Modelling a binder against UPF0235 protein KA112_00265

The residue that catches the eye at this site is a tryptophan. It sits on a strand of the target, UPF0235 protein KA112_00265, a bacterial protein, near a mostly greasy surface built from phenylalanine, leucine, isoleucine and methionine, with threonines and a few charged residues around the rim. The binder is a 90-residue helical minibinder. No measured affinities support anything below: the structures and the outcomes alike are computed.

Target sequence: MMLLIVHLTPKASANKIEGWTLNAEGQKVLRVRVTAVPENGKANEALIKLLSKTFHLAKSKIVLIRGETSRIKHFKVDADLTKIIQTTLKE
Starting binder sequence: HNDENLSPEERAELERRLRALMERYMANPAAHLPMIRDYAREYRRLKREGKSEEEIKRALMEMRFEGYNDPEFKEDLIDLVMKVVREMEQ

Structure prediction before any mutation:
Amino acid sequence: MMLLIVHLTPKASANKIEGWTLNAEGQKVLRVRVTAVPENGKANEALIKLLSKTFHLAKSKIVLIRGETSRIKHFKVDADLTKIIQTTLKE
Amino acid sequence: HNDENLSPEERAELERRLRALMERYMANPAAHLPMIRDYAREYRRLKREGKSEEEIKRALMEMRFEGYNDPEFKEDLIDLVMKVVREMEQ
Repeated sequence: MMLLIVHLTPKASANKIEGWTLNAEGQKVLRVRVTAVPENGKANEALIKLLSKTFHLAKSKIVLIRGETSRIKHFKVDADLTKIIQTTLKE
Repeated sequence: HNDENLSPEERAELERRLRALMERYMANPAAHLPMIRDYAREYRRLKREGKSEEEIKRALMEMRFEGYNDPEFKEDLIDLVMKVVREMEQ
């Protein structure tokens, strides 16, 4: 189980994982853009879909724990590389 | 691995290695996913040829991927892929 901190930019021109940066506390932050609007949880839903696809993790393993209405989001991720490999090899 | 009842020191080392492997994957999944697929394909091919696990690991260690030059991390990834494929084949 690990913490994933995301800086989300909604209403962008494309859905894109931009890469990792460090915040002022030295924590890794993943910068992500989505085309979805921020209203009604649409950007959050698009973000979770993109993270799931990018990391080969089931959506149920990616749980938003802070920042529902903020651009800085904290996810609890049940990341298990054994399961990621299993998922990858079943495709 | 060969012993599920590791000493506390051995368990801590295993956990550090698996965390490092996961962190490397999270930093660049696009680079690692093709490697995982290629290792699994080659494992299955060599297994069908009757090769031992030791022979297969040696062969996988010889495979090259651009920009991947950490032999310890590579070995850990190979060990994990071989374990997963073995378990899926049961």

The tryptophan is target Trp20. In the starting model, binder helices 1, 2 and 4 cover the site. Helix 1 lies over target Met2, Phe55, Leu81 and Ile84, helix 2 runs from Thr54 to Leu89, and helix 4 covers Leu81 to Leu89. Each trial below is compared with the current lead, which at first is this starting design.

Trial 1. The thing to know about p.Glu23Lys/p.Glu72Arg is that it is predicted to strengthen the interaction with the target. Both swaps turn an acid into a base, one on helix 1 and one on helix 4. Neither position holds a lasting contact with the target before or after, so the contacts do not explain the gain. Both swaps are carried forward in the new current lead.

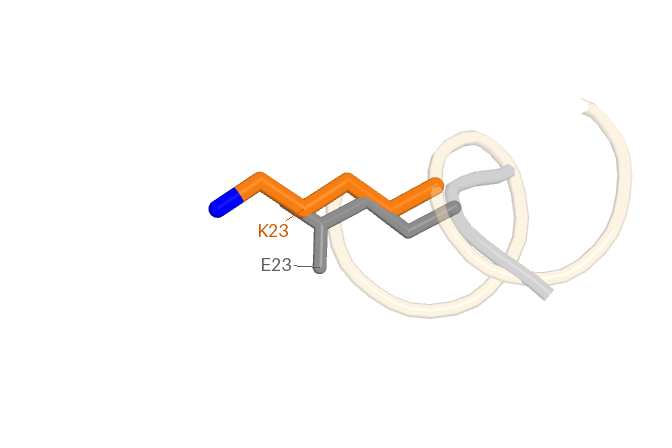
Close-up of p.Glu23Lys, with the old side chain in gray and the new one in orange; target residues would be blue, but none is close enough to be drawn. Each close-up shows one of several predicted models, with close polar atoms joined by dashes; the description keeps to bonds found in a majority of the models.

Trial 2. Logged p.Leu21Phe/p.Arg37Lys. Predicted affinity for the target: much worsened. In the current lead, Leu21 on helix 1 rests against target Leu81, while Arg37 on helix 2 lies on Thr88 and forms a salt bridge with target Glu91. The variant has no reliably modelled placement, so its new contacts cannot be read. Lysine keeps the positive charge; phenylalanine is bulkier than leucine and perhaps fits less well. The pair is dropped, and neither swap can be blamed alone.

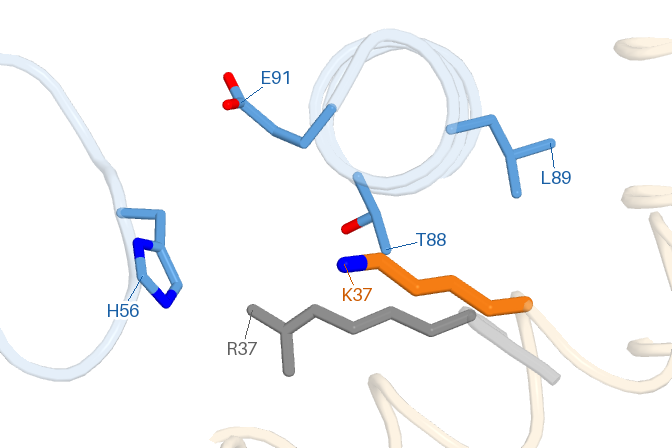
Close-up of p.Arg37Lys, with target His56, Thr88, Leu89 and Glu91 drawn.

Trial 3. The p.Ala27Pro/p.Leu80Val variant, set against the running best, is predicted to be a much weaker binder of the target. Ala27 on helix 1 makes a backbone hydrogen bond to target Trp20, and Leu80 on helix 4 covers target Leu81 and Ile85. The model no longer places the variant with confidence. Proline tends to disrupt a helix, which may contribute, while valine is simply a smaller greasy side chain. The current lead stands.

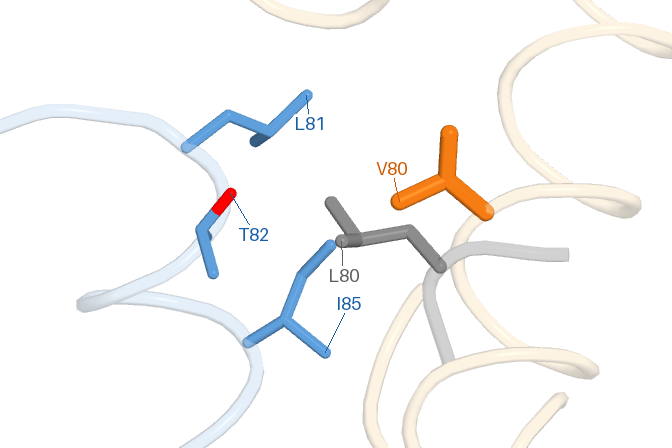
Close-up of p.Leu80Val, with target Leu81, Thr82 and Ile85 drawn.

Trial 4. The thing to know about p.Pro29Glu/p.Leu80Lys is that it is predicted to weaken the interaction with the target greatly. Pro29 on helix 2 sits against target Thr54 and Phe55; Leu80 again covers Leu81 and Ile85. Both swaps put a charge where the lead has a nonpolar side chain, a likely poor match for Phe55, Leu81 and Ile85. The variant's own pose is uncertain, and the trial does not separate the two. It is not carried forward.

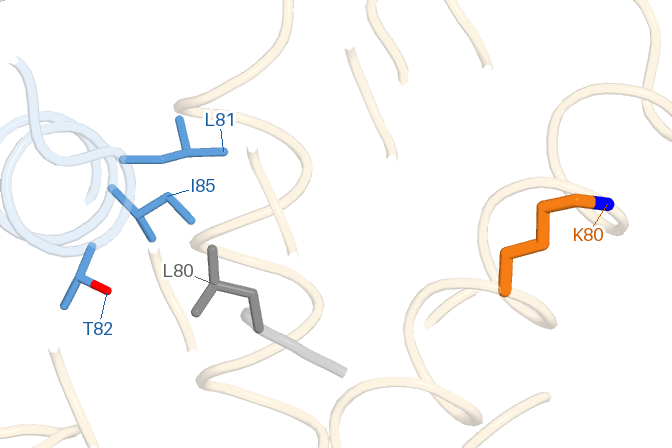
Close-up of p.Leu80Lys laid onto the earlier design's pose, with target Leu81, Thr82 and Ile85 drawn.

Trial 5. Logged p.Leu21Asp/p.Val84Ile. Predicted affinity for the target: much worsened. Leu21 touches target Leu81, and Val84 on helix 4 touches target Thr82, Ile85 and Gln86. Aspartate brings a negative charge to a greasy neighbor, which probably costs more than isoleucine's modest extra bulk, though this pair cannot prove it. The modelled placement is again unreliable, and the lead is unchanged.

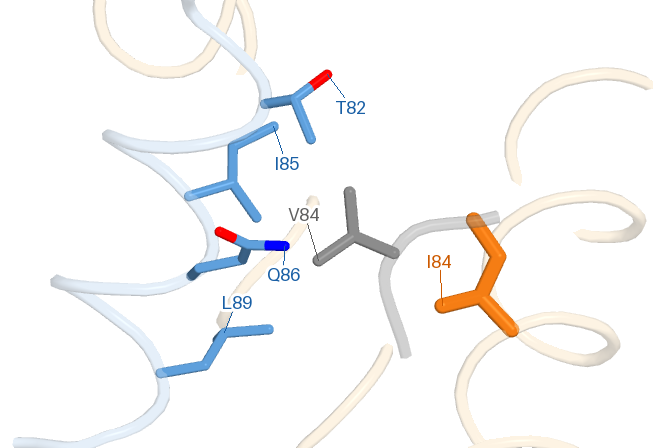
Close-up of p.Val84Ile laid onto the earlier design's pose, with target Thr82, Ile85, Gln86 and Leu89 drawn.

Trial 6. The p.Leu18Glu/p.Lys23Ala/p.His32Ile variant, set against the running best, is predicted to be a stronger binder of the target. Positions 18 and 23 are on helix 1 and 32 is on helix 2; none holds a lasting contact with the target in either model. Elsewhere, Met22 picks up Asp80 and loses Ile84, and Ala27 loses its backbone hydrogen bond to Trp20, while Met26 keeps one there. These mixed shifts do not explain the gain. All three swaps are carried forward, so alanine replaces the lysine introduced at 23.

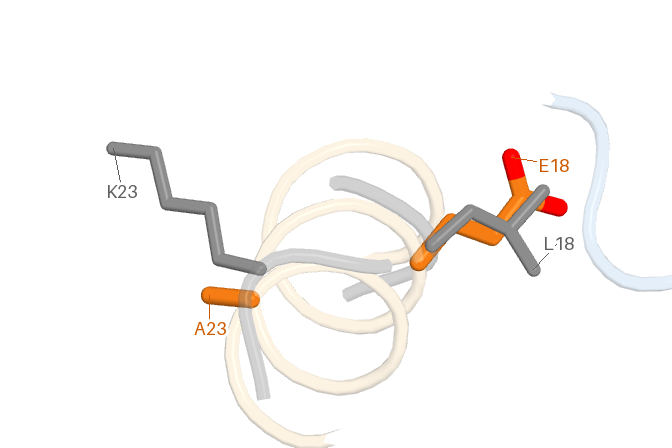
Close-up of p.Lys23Ala and p.Leu18Glu, with no target residue close enough to be drawn.

Trial 7. The thing to know about p.Met22Tyr/p.Arg44Trp is that it is predicted to weaken the interaction with the target greatly. Met22 on helix 1 lies against target Ala79, Asp80 and Leu81. Tyrosine there reaches Met2 and Ala79 but gives up Asp80 and Leu81. On helix 2, Arg44 only grazes Leu89, and tryptophan loses even that. A stiff ring may follow this surface less well than flexible methionine. The lead keeps Met22 and Arg44.

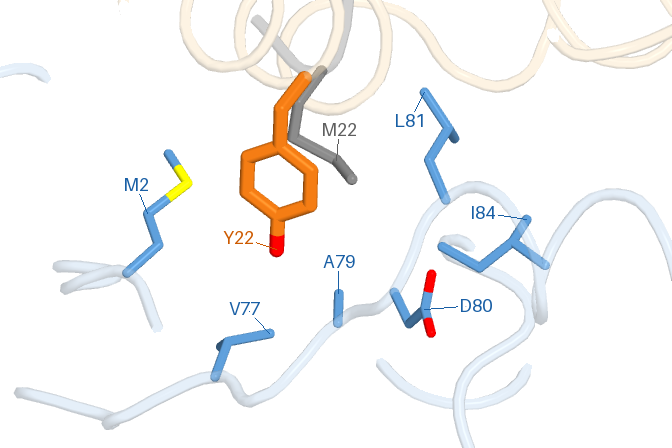
Close-up of p.Met22Tyr, with target Met2, Val77, Ala79, Asp80, Leu81 and Ile84 drawn.

Trial 8. Logged p.Leu33Asn/p.Val85Asn. Predicted affinity for the target: improved. Leu33 on helix 2 sits against target His56 and Thr88; asparagine keeps both contacts and adds a hydrogen bond to Thr88. Position 85 on helix 4 has only a slight touch on Leu89, before and after. Met22 also regains Ile84, Ile36 gains Thr88 and Val81 gains Ile85. A polar, uncharged amide plausibly suits the histidine and threonine, but the trial does not isolate it from the second swap. Both asparagines are carried forward.

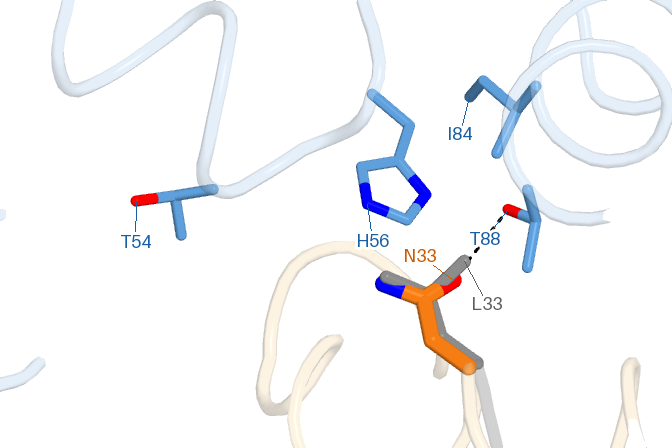
Close-up of p.Leu33Asn, with target Thr54, His56, Ile84 and Thr88 drawn.

Trial 9. The p.Leu21Ile/p.Met26Leu/p.Leu77Val variant, set against the running best, is predicted to be a much weaker binder of the target. Ile21 still meets Leu81, and Leu26 still covers Met2 and Phe55, but the backbone hydrogen bond from position 26 to Trp20 is gone. Val77 on helix 4 loses a faint touch on Ile85, and Tyr25 no longer reaches Leu81. The lost contacts may explain part of the drop, without showing which swap matters most. None is kept.

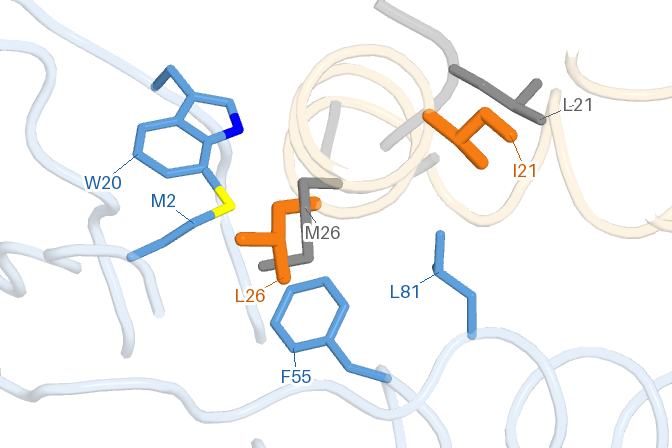
Close-up of p.Met26Leu and p.Leu21Ile, with target Met2, Trp20, Phe55 and Leu81 drawn.

Trial 10. The thing to know about p.Arg37Met/p.Leu80Met is that it is predicted to weaken the interaction with the target greatly. Met37 stays on Thr88 and adds Glu91; Met80 stays on Leu81 and Ile85 and adds Thr82. On contacts alone the variant looks no poorer, so they do not account for the result. Arginine and leucine remain in the lead.

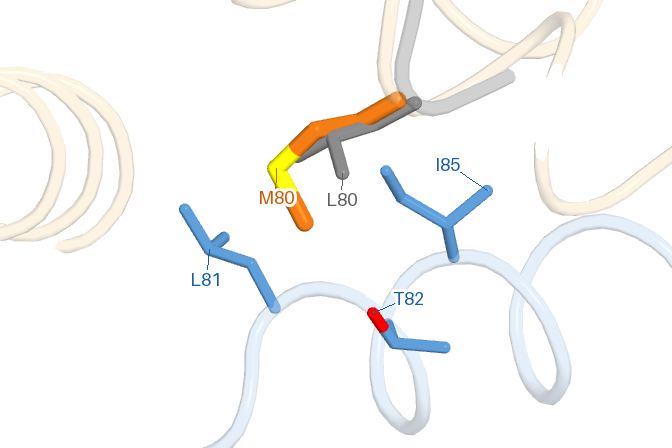
Close-up of p.Leu80Met, with target Leu81, Thr82 and Ile85 drawn.

Trial 11. Logged p.Leu77Tyr/p.Glu87Ala. Predicted affinity for the target: much worsened. Both positions are on helix 4 and at the fringe: Leu77 brushes Ile85, and Glu87 brushes Thr82 and Gln86. The variant cannot be placed with confidence. Tyrosine is larger and more polar than leucine, so crowding is possible but unproven. The lead is unchanged.

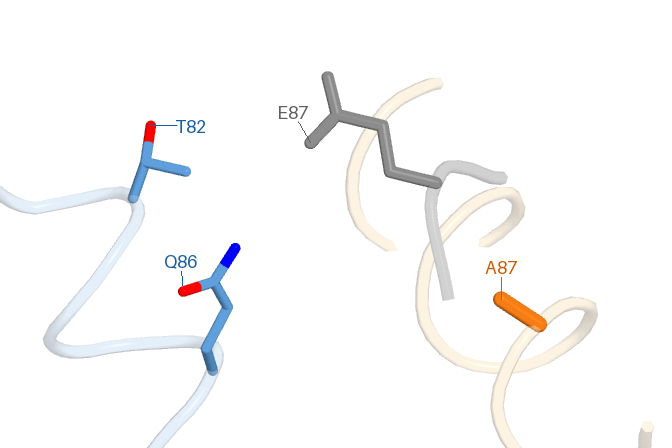
Close-up of p.Glu87Ala laid onto the earlier design's pose, with target Thr82 and Gln86 drawn.

Trial 12. The p.Asn33Asp/p.Lys83Asn variant, set against the running best, is predicted to be a much weaker binder of the target. Asp33 makes a hydrogen bond to His56 but gives up the packing there and everything at Thr88. Position 83 on helix 4 has no lasting contact either way. Tyr25 also loses its hydrogen bond to the backbone of Phe55, and Ile36 loses Thr88. A full negative charge seems to suit this spot less than a neutral amide. Asn33 and Lys83 stay.

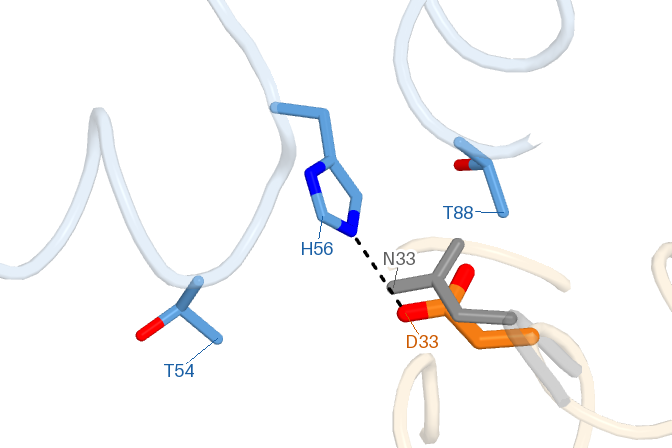
Close-up of p.Asn33Asp, with target Thr54, His56 and Thr88 drawn.

Trial 13. The thing to know about p.Met22Phe/p.Tyr25Trp is that it is predicted to weaken the interaction with the target greatly. Phe22 gains Met2 and Val77 and loses Asp80. Trp25 holds Phe55 and Ile84 and gains His56, but loses Leu81 and the hydrogen bond to the backbone of Phe55. Tryptophan lacks tyrosine's hydroxyl, which may matter here. The swaps are not separated, and neither is adopted.

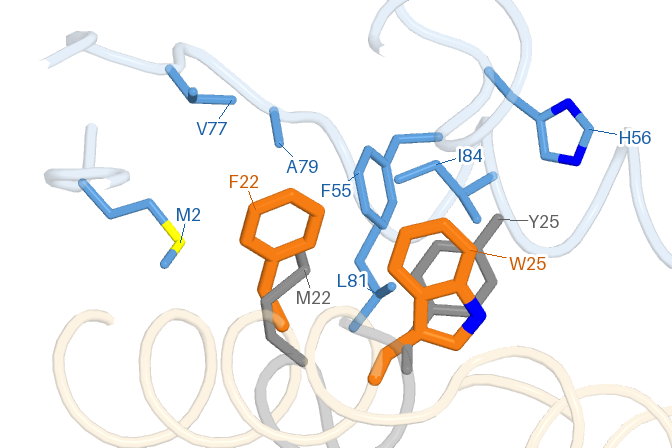
Close-up of p.Met22Phe and p.Tyr25Trp, with target Met2, Phe55, His56, Val77, Ala79, Leu81 and Ile84 drawn.

Trial 14. Logged p.Pro29Ala/p.Lys83Arg. Predicted affinity for the target: much worsened. Ala29 still meets Thr54 and Phe55, Arg83 gains a faint touch on Thr82, and Met88 gains Gln86. The list of contacts does not explain so large a drop; alanine's smaller side chain may simply cover less of Phe55. The lead keeps Pro29 and Lys83.

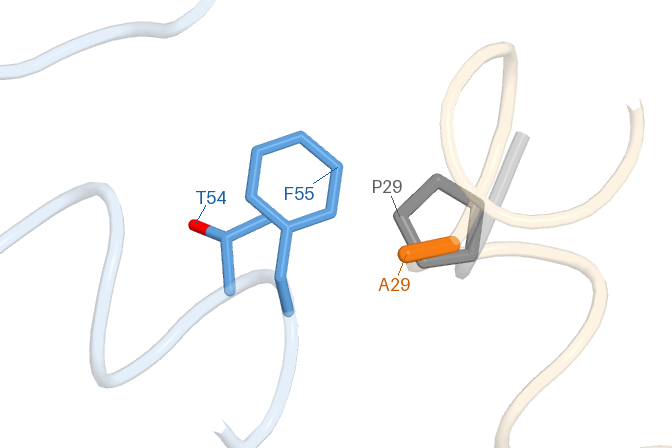
Close-up of p.Pro29Ala, with target Thr54 and Phe55 drawn.

Trial 15. The p.Met22Phe/p.Ala40Ser variant, set against the running best, is predicted to be a much weaker binder of the target. Phe22 gains Met2, Leu57 and Val77 but loses Asp80 and Leu81. Ser40 on helix 2 still sits on Leu89. Nearby, Tyr25 loses its hydrogen bond to Phe55 and Met26 its backbone hydrogen bond to Trp20, though Met26 gains Leu4. The bulkier ring may disturb its neighbors on helix 1. Both swaps are dropped.

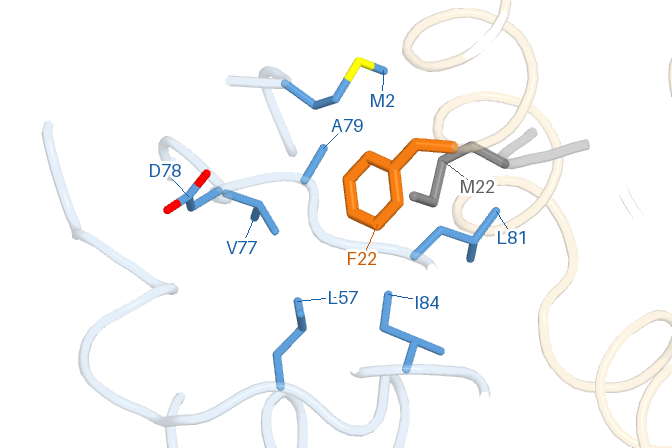
Close-up of p.Met22Phe, with target Met2, Leu57, Val77, Asp78, Ala79, Leu81 and Ile84 drawn.

Trial 16. The thing to know about p.Met26Ile/p.Glu87Thr is that it is predicted to weaken the interaction with the target greatly. Ile26 keeps Met2 and Phe55 and adds packing against Trp20, yet the backbone hydrogen bond to Trp20 disappears. Thr87 loses the light touches on Thr82 and Gln86. Isoleucine's branched, less flexible side chain may suit the spot less well than methionine. Neither swap is adopted.

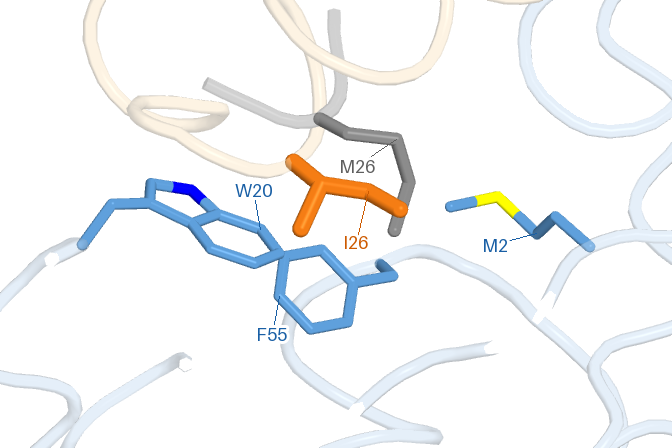
Close-up of p.Met26Ile, with target Met2, Trp20 and Phe55 drawn.

The overall best is therefore the design from trial 8, predicted to bind far better than the starting design. It carries Glu18, Ala23, Ile32, Asn33, Arg72 and Asn85.

Final binder sequence: HNDENLSPEERAELERRERALMARYMANPAAINPMIRDYAREYRRLKREGKSEEEIKRALMEMRFEGYNDPRFKEDLIDLVMKVNREMEQ

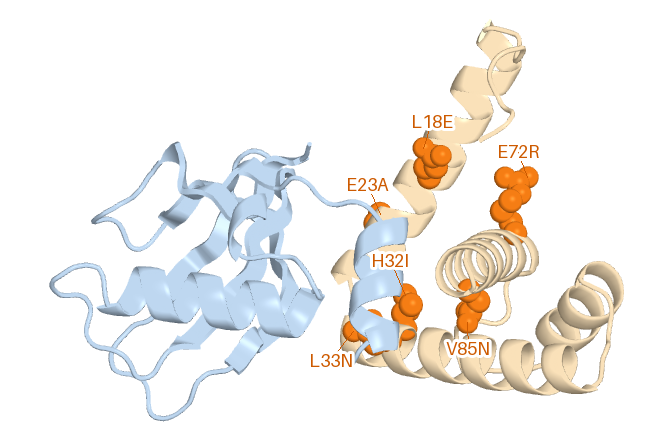
The whole final complex, with the target in pale blue, the binder in pale orange and the side chains that differ from the start as orange spheres.

What the predictions favor is a greasy, closely fitted core with a few polar contacts. On helix 1, they favor Leu21 against target Leu81, flexible Met22 over Ala79 to Ile84, Tyr25 for both packing and its bond to the backbone of Phe55, and Met26 beside Met2, Phe55 and Trp20. On helix 2, they favor Pro29 at Phe55, a neutral Asn33 between His56 and Thr88, Arg37 at Thr88, and small Ala40 at Leu89. On helix 4, Leu80 and Val84 cover the stretch from Leu81 to Gln86. The things to avoid are charge at positions 21, 29, 33 and 80, aromatic rings at 22, and proline at 27. Even conservative swaps at 21, 26 and 80 fare badly. Every swap came with at least one other, so these are leanings rather than isolated effects, and the gains from swaps away from the interface remain unexplained.